A lysine sits on one helix of this binding site, close to a loop proline and to an aspartate among hydrophobic side chains. The target is a bacterial transglycosylase SLT domain-containing protein, and the binder is an antibody Fv.

Target sequence: MLGALLVIDAPPVHFERGQGVVTTDEEVAATRIAVGAALRAHLRDRRSALSEEETERVIEAVLRSSRRYELDPYLVTAVLIVESDARPWAESGKGAIGLMQVMPHMAEKLPISGNLATIESNVEAGCFILADNIRRLGEARGISSYFWGRRIRGVAYLQKVQRARERVRAARAG

Starting design: VH: QVQLVQSGAEVKKPGASVKVSCKAFGYTFTRYLLHWVRQAPGQGLEWVGWIVPLLGKTRYAQKFQGRVTMTRDTSISTAYMELSRLRSDDTAVYYCARAESLALYWFVSWGQGTMVTVSS VL: DIQMTQSPSSVSASVGDRVTIACQASQYVSDYLNWYQQRPGKAPQLLIYKASSLQSGVPSRFSGSGSGTDFTLTINSLQPEDFATYYCQQDYGAYDTFGGGTKLEIK

Folding the sequences together gives this model.
């Protein structure tokens, strides 16, 4: 299983120490539980073949990349569910790959590296793109642009993501 | 308003190095990639490379690999491009240009250009 | 590297004419193709991004089309200020590349 560790050549995480944000151990744990609960409920509902080991890797990838790129982990979980039903093996008819449905040319283009077929690299690439969209456009348009690209032509994607995000948040509350 | 202000013209001898600066105004320097593009007299545009100001990570066109170094100082919103072992065919105007985003590399904003002349 | 071939290298035209400029990529670039105008002694200016999207402030007489490998910039009803050099640029792959340019001259 872990006998051959993949080396993920990712840039150092942007870390903003001293911004006045203090994340409690309780809040970190609650977030991990909510993300995990939402993912496991979705996987069960879809009768997914994803193993428990792979599920833990998805959870850790979401937490790590959302922290690295200053994204709401519930949003990242929502996008991952909407894009692929949380399936690392997903491939669209247009060639988008994996959990976050990243186009292969973006892996070559972006200042991050890694194999898009892996859970960790796919989630990181998706989060990089999503975070870049949000910083440029604001949250609502940034989320919409993840699907629509350069020209946003409707609200259906945004609404779908926001509904999924609300379901993830509800898993936190119990 | 976005503005990129470059250092002044340079005259260098073959074998020397040159370092061009590009100071950014009117936007958050770390939110966008900065690209370098050159243009020899009477010639077209040639991409040199990019830098991610937040991370310091770079990528260079293969032609310049080993001779170009791009750096930045985020405290003064300034990027630098250094080209070493200069040859006469490095004579060009060097532009910095801001990419639209970290993932979209079209250039709305360009510096005024820095003429670098390499002559004996 | 993805090579960009621009044609023609120059064109002579009169005010009011319609001009088309072609750009061909050596490999698939989707719609990651951008167009710039450069007037003598000036930095380039973005005209069109993502093959067909008009940059803010650019007159509607400019349009872009194409996808994949073949792209066209069209200028309808040329104005005196349009006599300049035009470049395509792809931002699909790991390395950006520009076309060789098309100089538009007054006839």
């Amino acid at each position: 299983m872990l006998g051959a560790l993949l080396v993920i050549d990712a840039p150092p995480v942007h870390f903003e120490r001293g911004q006045g944000v203090v994340t409690t151990d309780e809040e970190v744990a609650a977030t991990r539980i909510a993300v995990g609960a939402a993912l496991r409920a979705h996987l069960r509902d879809r009768r997914s073949a994803l193993s428990e080991e792979e599920t833990e890797r998805v959870i850790e990838a979401v937490l790590r990349s959302s922290r690295r790129y200053e994204l709401d982990p519930y949003l990242v979980t929502a996008v991952l569910i909407v894009e692929s039903d949380a399936r690392p093996w997903a491939e669209s008819g247009k060639g988008a790959i994996g959990l976050m449905q990243v186009m292969p040319h973006m892996a070559e283009k972006l200042p991050i590296s890694g194999n898009l077929a892996t859970i960790e690299s796919n989630v990181e690439a998706g989060c990089f793109i999503l975070a870049d969209n949000i910083r440029r456009l604001g949250e609502a348009r940034g989320i919409s642009s993840y699907f629509w690209g350069r020209r946003i032509r409707g609200v259906a994607y945004l609404q779908k993501v926001q509904r999924a995000r609300e379901r993830v948040r509800a898993a936190r509350a119990g | 308003q976005v503005q990129l202000v470059q250092s002044g013209a340079e005259v260098k001898k073959p074998g020397a190095s040159v370092k061009v600066s590009c100071k950014a105004f009117g936007y958050t320097f770390t939110r966008y990639l900065l690209h370098w593009v050159r243009q020899a007299p009477g010639q077209g545009l040639e991409w040199v490379g990019w830098i991610v100001p937040l991370l310091g990570k770079t990528r260079y066109a293969q032609k310049f690999q080993g001779r170009v170094t791009m750096t930045r100082d985020t405290s003064i919103s300034t990027a630098y491009m250094e080209l070493s072992r200069l040859r006469s065919d490095d004579t060009a105007v060097y532009y910095c240009a801001r990419a639209e985003s970290l993932a979209l590399y079209w250039f709305v904003s360009w510096g005024q250009g820095t003429m670098v002349t390499v002559s004996s | 590297d993805i090579q960009m071939t621009q044609s023609p290298s120059s064109v002579s035209a009169s005010v009011g004419d319609r001009v088309t400029i072609a750009c061909q990529a050596s490999q698939y670039v989707s719609d990651y193709l951008n167009w710039y105008q450069q007037r003598p002694g000036k930095a380039p200016q973005l005209l069109i991004y993502k093959a067909s999207s008009l940059q803010s402030g650019v007159p509607s007489r400019f349009s872009g089309s194409g996808s994949g490998t073949d792209f066209t910039l069209t200028i309808n009803s040329l104005q005196p200020e349009d006599f300049a050099t035009y470049y395509c640029q792809q931002d699909y792959g790991a390395y950006d590349t520009f076309g060789g340019g098309t100089k538009l001259e007054i006839k």

At the start, that lysine, target K109, meets heavy Y105 and light D91. Heavy CDR-H2 covers target P111, while CDR-H3 lies along target F128, D132 and R136. Numbering is sequential along each chain, and residues not marked heavy or light belong to the target. Each design is compared with its parent, the best design so far. All structures and outcomes are computed predictions, untested by experiment.

## Design 1

The variant with L to R at heavy position 33 is predicted to lose much of its affinity. The leucine, in CDR-H1, makes no steady contact, and the variant cannot be placed reliably, so contacts leave the loss unexplained.

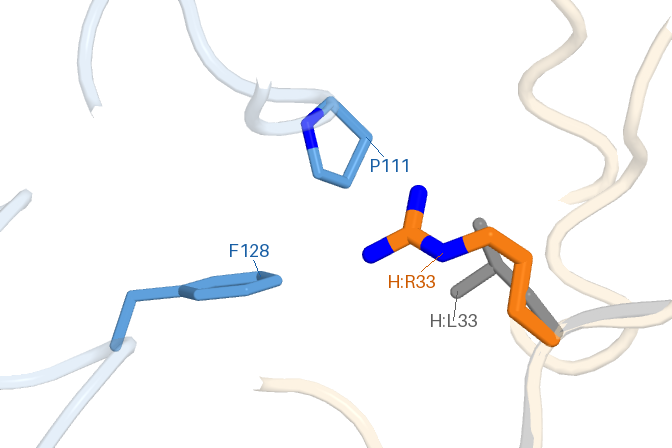
L to R at heavy position 33, laid onto the parent's pose, with the old side chain gray, the new one orange and target P111 and F128 blue. The close-ups each come from a single predicted structure, whose polar contacts are dashed; the text counts only contacts that most of the models share.

## Design 2

Combining L to R at heavy position 33, A to V at heavy 103 and Y to D at light 32 looks like an improvement in predicted binding. The pose shifts, and heavy R33 hydrogen bonds to the K109 backbone. Where alanine offered backbone hydrogen bonds, heavy V103 packs against F128, I129 and D132. Light D32 only grazes H105, where the tyrosine rested, while heavy L54 and L55 reach Y69 and P111.

Since the arginine alone fares badly, it seems to need at least one companion mutation, perhaps the valine with its hydrophobic packing. This design becomes the parent.

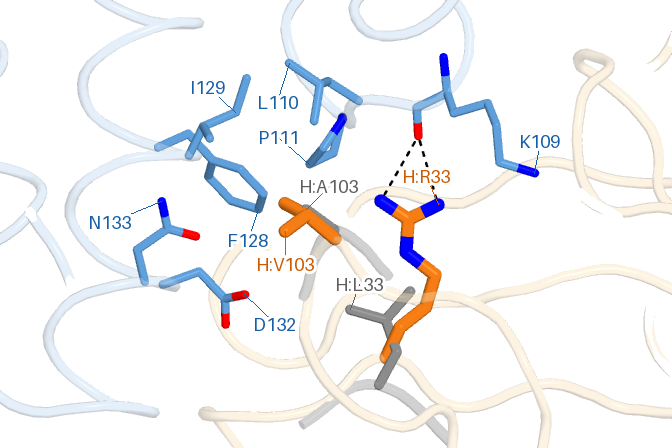
L to R at heavy position 33 and A to V at heavy 103, with target K109, F128, I129 and D132.

## Design 3

After S to F at heavy position 101, Y to F at light 92 and G to V at light 93, modelled binding deteriorates sharply. No dependable pose emerges. Phenylalanine cannot supply the serine's hydrogen bond to D132, although the light mutations beside H105 and K109 may also contribute.

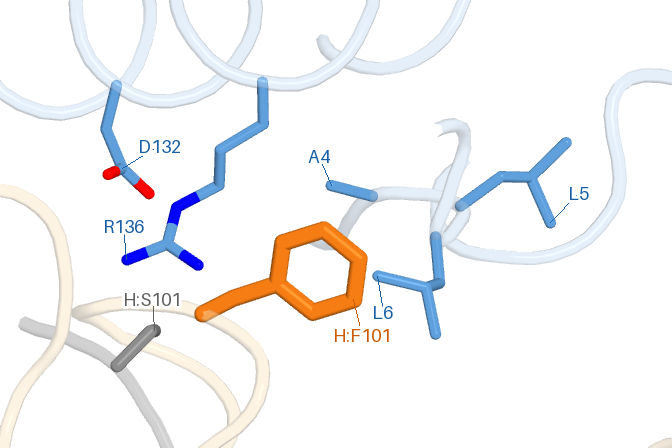
S to F at heavy position 101, with target D132 and R136.

## Design 4

With R to S at heavy position 31, predicted binding goes up. The arginine lies against R135, bringing positive charges together. Serine keeps the packing without the charge, which probably relieves repulsion. The mutation is carried forward.

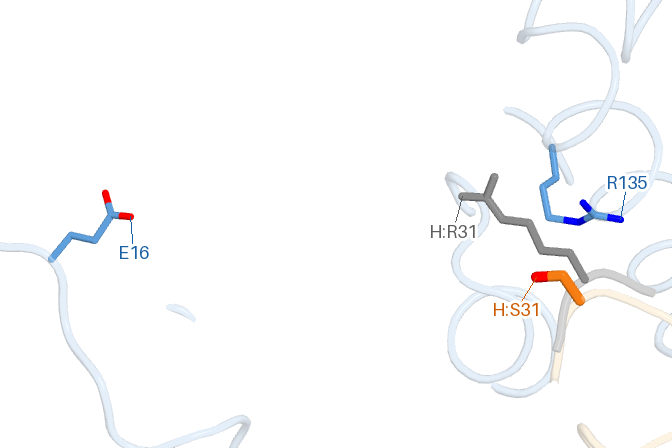
R to S at heavy position 31, with target E16 and R135.

## Design 5

If K to N at heavy position 57, S to Y at heavy 101 and Y to M at heavy 105 are made, binding is likely to be far poorer. In the parent, these residues touch P111, hydrogen bond to D132 and lean on K109, respectively. The variant's placement is too uncertain to show which change matters.

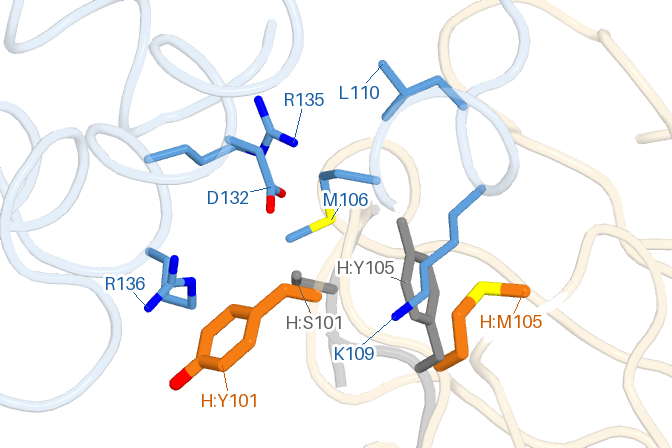
S to Y at heavy position 101 and Y to M at heavy 105, with target K109, D132 and R136.

## Design 6

For L to V at heavy position 104 with G to Y at light 93, computed affinity is much lower than the parent's. The shorter valine loses the leucine's contact with R136, and the tyrosine, like the glycine, merely brushes K109. Despite some gains elsewhere, heavy W50 leaves P111 and heavy V103 leaves I129, suggesting a costly loss of packing.

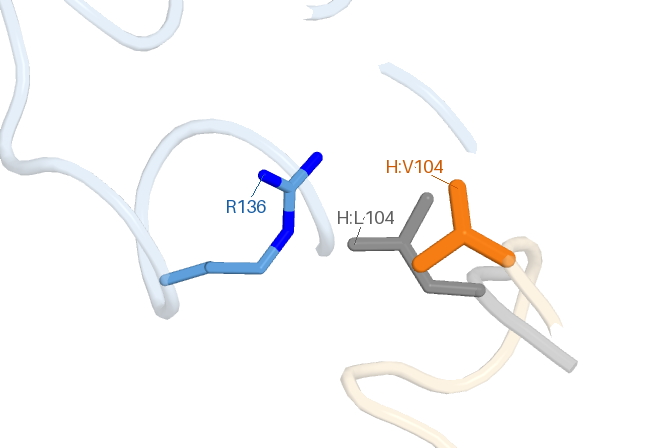
L to V at heavy position 104, with target R136.

## Design 7

The variant with L to H at heavy position 102, Y to W at heavy 105 and A to Y at light 94 is expected to lose considerable affinity. The contacts do not show why. Histidine keeps the leucine's contacts and adds a hydrogen bond to D132, tryptophan reaches M106 as well as K109, and light 94 still skims E108. Possibly a polar ring suits F128 less well than leucine does.

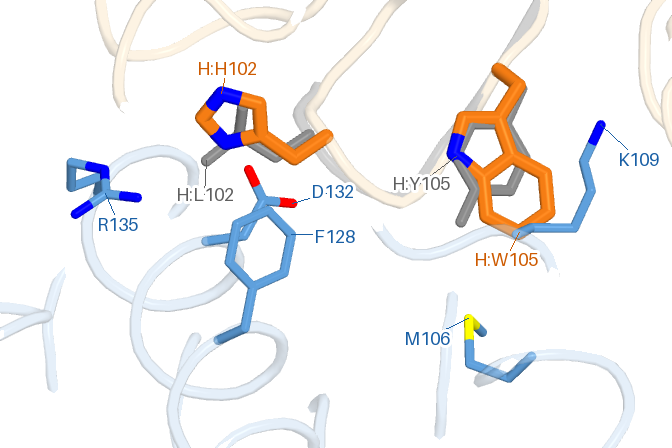
L to H at heavy position 102 and Y to W at heavy 105, with the parent laid onto the new pose beside target M106, K109, F128 and D132.

## Design 8

Pairing K to D at heavy position 57 with R to G at heavy 59 looks like a large step backward in the prediction. The lysine lies against P111, and the arginine hydrogen bonds to the E108 backbone. The shorter replacements probably sacrifice these contacts, though no reliable structure confirms it.

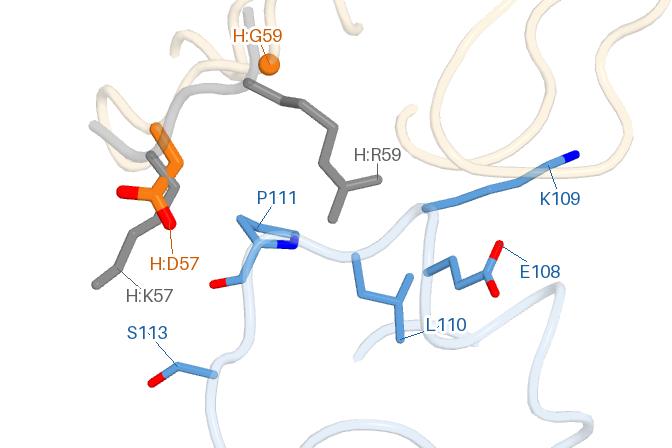
K to D at heavy position 57 and R to G at heavy 59, with target E108 and P111.

## Design 9

After R to Y at heavy position 33, predicted binding deteriorates greatly. The arginine's hydrogen bond to the K109 backbone goes with it, and the binder finds no convincing placement. The rigid ring may fit poorly among this parent's other side chains.

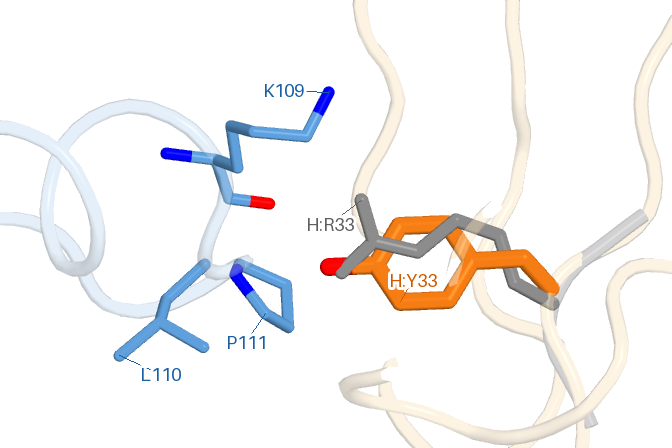
R to Y at heavy position 33, laid onto the parent's pose, with target K109, L110 and P111.

## Design 10

With Y to L at heavy position 32 and S to Y at heavy 101, modelled binding drops steeply. The parent's side chains hydrogen bond to R135 and D132, respectively, and the new pose is unresolved. Every design with an aromatic residue at heavy 101 has fared badly, hinting at limited room, but none isolates that mutation.

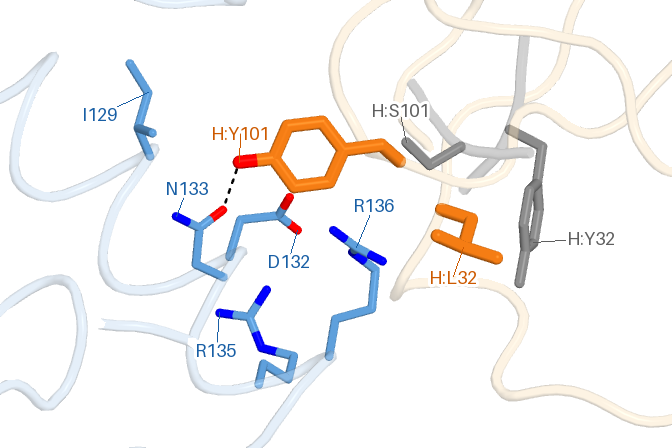
Y to L at heavy position 32 and S to Y at heavy 101, with target D132, R135 and R136.

## Design 11

If the heavy chain takes R to L at position 33, V to S at 103 and Y to F at 105, binding is likely to be much weaker. Leucine loses the bond to the K109 backbone, while phenylalanine keeps K109 and adds M106. Serine gains a hydrogen bond to D132 but gives up packing against F128 and I129, plausibly a poor exchange on a hydrophobic patch.

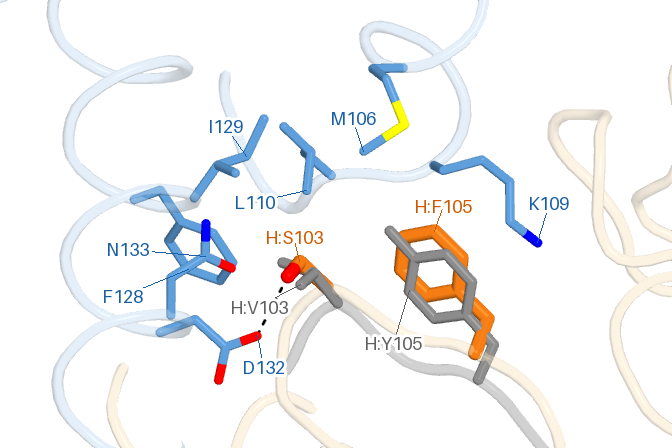
V to S at heavy position 103 and Y to F at heavy 105, with target M106, K109, F128, I129 and D132.

## Design 12

For L to W at heavy position 102, D to Y at light 91 and Y to Q at light 92, predicted affinity is far below the parent's. The original residues contact F128 and D132, K109, and H105, respectively. The larger rings may crowd the interface, but there is no trustworthy pose to inspect.

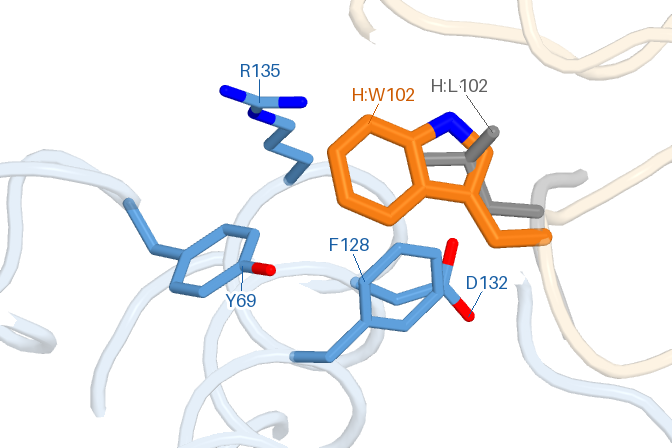
L to W at heavy position 102, with target Y69, F128 and D132.

## Design 13

The variant with Y to H at heavy position 32 and S to D at light 30 is predicted to gain affinity. The tyrosine's hydrogen bond to R135 disappears and neither new residue touches the target steadily, so the contacts do not explain the gain. Both mutations pass into the parent.

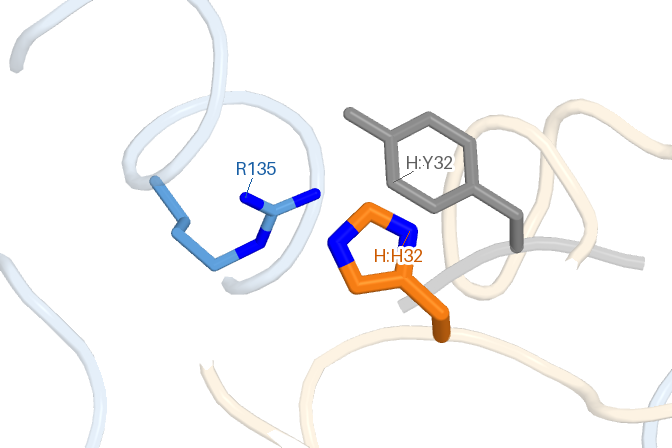
Y to H at heavy position 32, with target R135.

## Design 14

The heavy chain mutant with S to D at position 31, H to Y at 32 and L to A at 54 looks like a major setback for computed binding. Aspartate forms a salt bridge with R135 in place of a backbone hydrogen bond, and tyrosine makes no lasting contact. Alanine no longer reaches Y69, heavy L55 leaves F128, heavy S101 leaves R136, and heavy V103 loses its backbone bond to D132. These losses may outweigh the new charge pair.

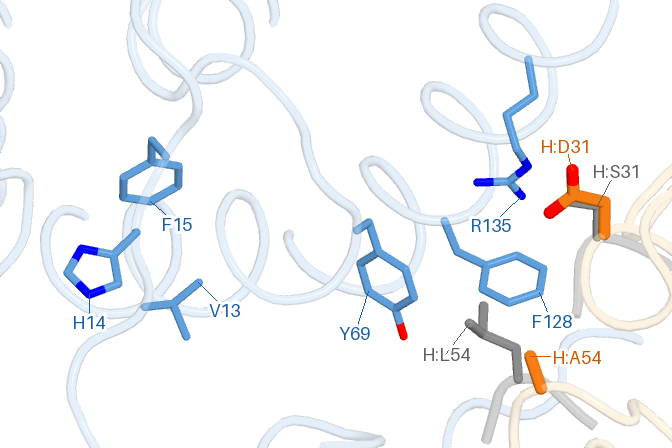
S to D at heavy position 31 and L to A at heavy 54, with target Y69, F128 and R135.

## Design 15

After V to Y at heavy position 103, predicted binding deteriorates severely. Valine fits against F128, I129 and D132, whereas the variant has no well-defined pose. Tyrosine is probably too large for this space.

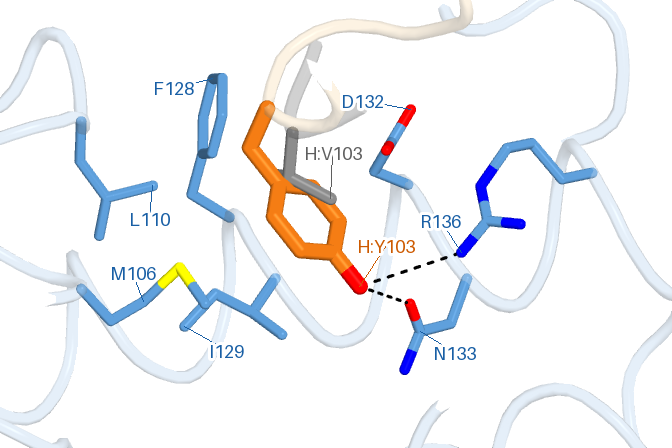
V to Y at heavy position 103, with target F128, I129 and D132.

## Design 16

With R to Y at heavy position 33, L to A at heavy 54 and Y to F at heavy 105, predicted binding stays about level. Heavy Y33 preserves the hydrogen bond to the K109 backbone and also rests on P111. Heavy F105 adds contact with M106, while heavy A54 loses Y69 and heavy L55 loses F128. Gains and losses may cancel, and the contrast with design 9 suggests that tyrosine at heavy 33 depends on its surroundings. The parent is retained.

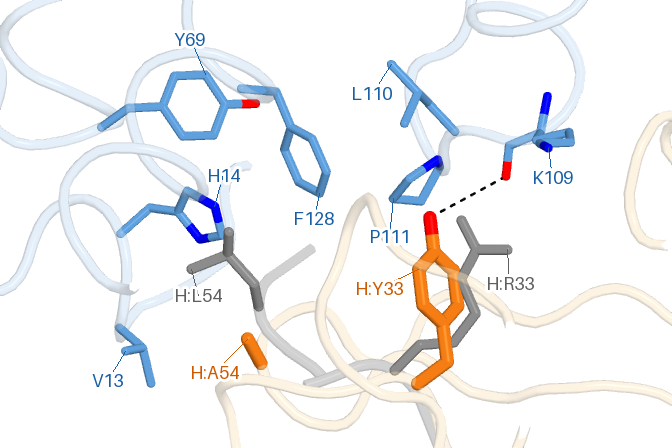
R to Y at heavy position 33 and L to A at heavy 54, with target V13, Y69, K109 and P111.

## What the target asks of a binder

Design 13 is the best overall, with predicted binding far better than at the start. It carries heavy S31, H32, R33 and V103, together with light D30 and D32.

Final design: VH: QVQLVQSGAEVKKPGASVKVSCKAFGYTFTSHRLHWVRQAPGQGLEWVGWIVPLLGKTRYAQKFQGRVTMTRDTSISTAYMELSRLRSDDTAVYYCARAESLVLYWFVSWGQGTMVTVSS VL: DIQMTQSPSSVSASVGDRVTIACQASQYVDDDLNWYQQRPGKAPQLLIYKASSLQSGVPSRFSGSGSGTDFTLTINSLQPEDFATYYCQQDYGAYDTFGGGTKLEIK

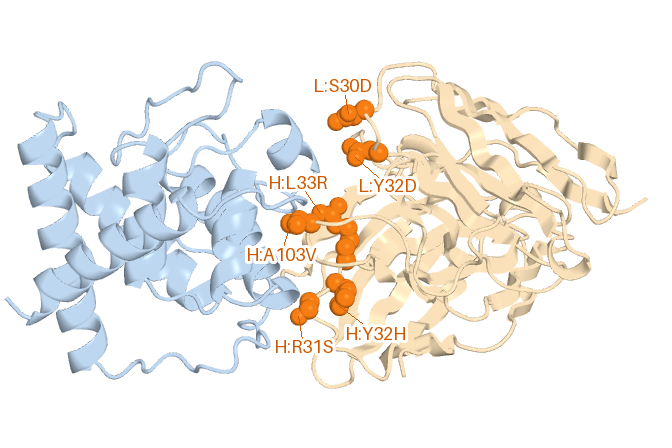
The final complex, with the target pale blue, the binder pale orange and side chains that differ from the start as orange spheres.

The predictions favor aliphatic side chains on the hydrophobic patch: heavy L102 against F128 and a compact heavy V103 against F128 and I129. Beside them, a small polar heavy S101 and the loop backbone hydrogen bond to D132, and heavy L104 reaches R136. Heavy W50, V52, L55 and K57 surround P111, and heavy R59 bonds to the E108 backbone.

Around K109, the favored arrangement is a hydrogen bond donor at heavy 33, an aromatic ring at heavy 105 and an acidic light D32, which forms a salt bridge in the final model. Next to R135, serine is preferred to arginine at heavy 31.

The predictions argue against that like charge and against a bulky ring at heavy 103. Less certainly, because the mutations come in groups, they also disfavor aromatics at heavy 101, polar side chains at heavy 102 and 103, and trading established packing for an extra hydrogen bond or salt bridge.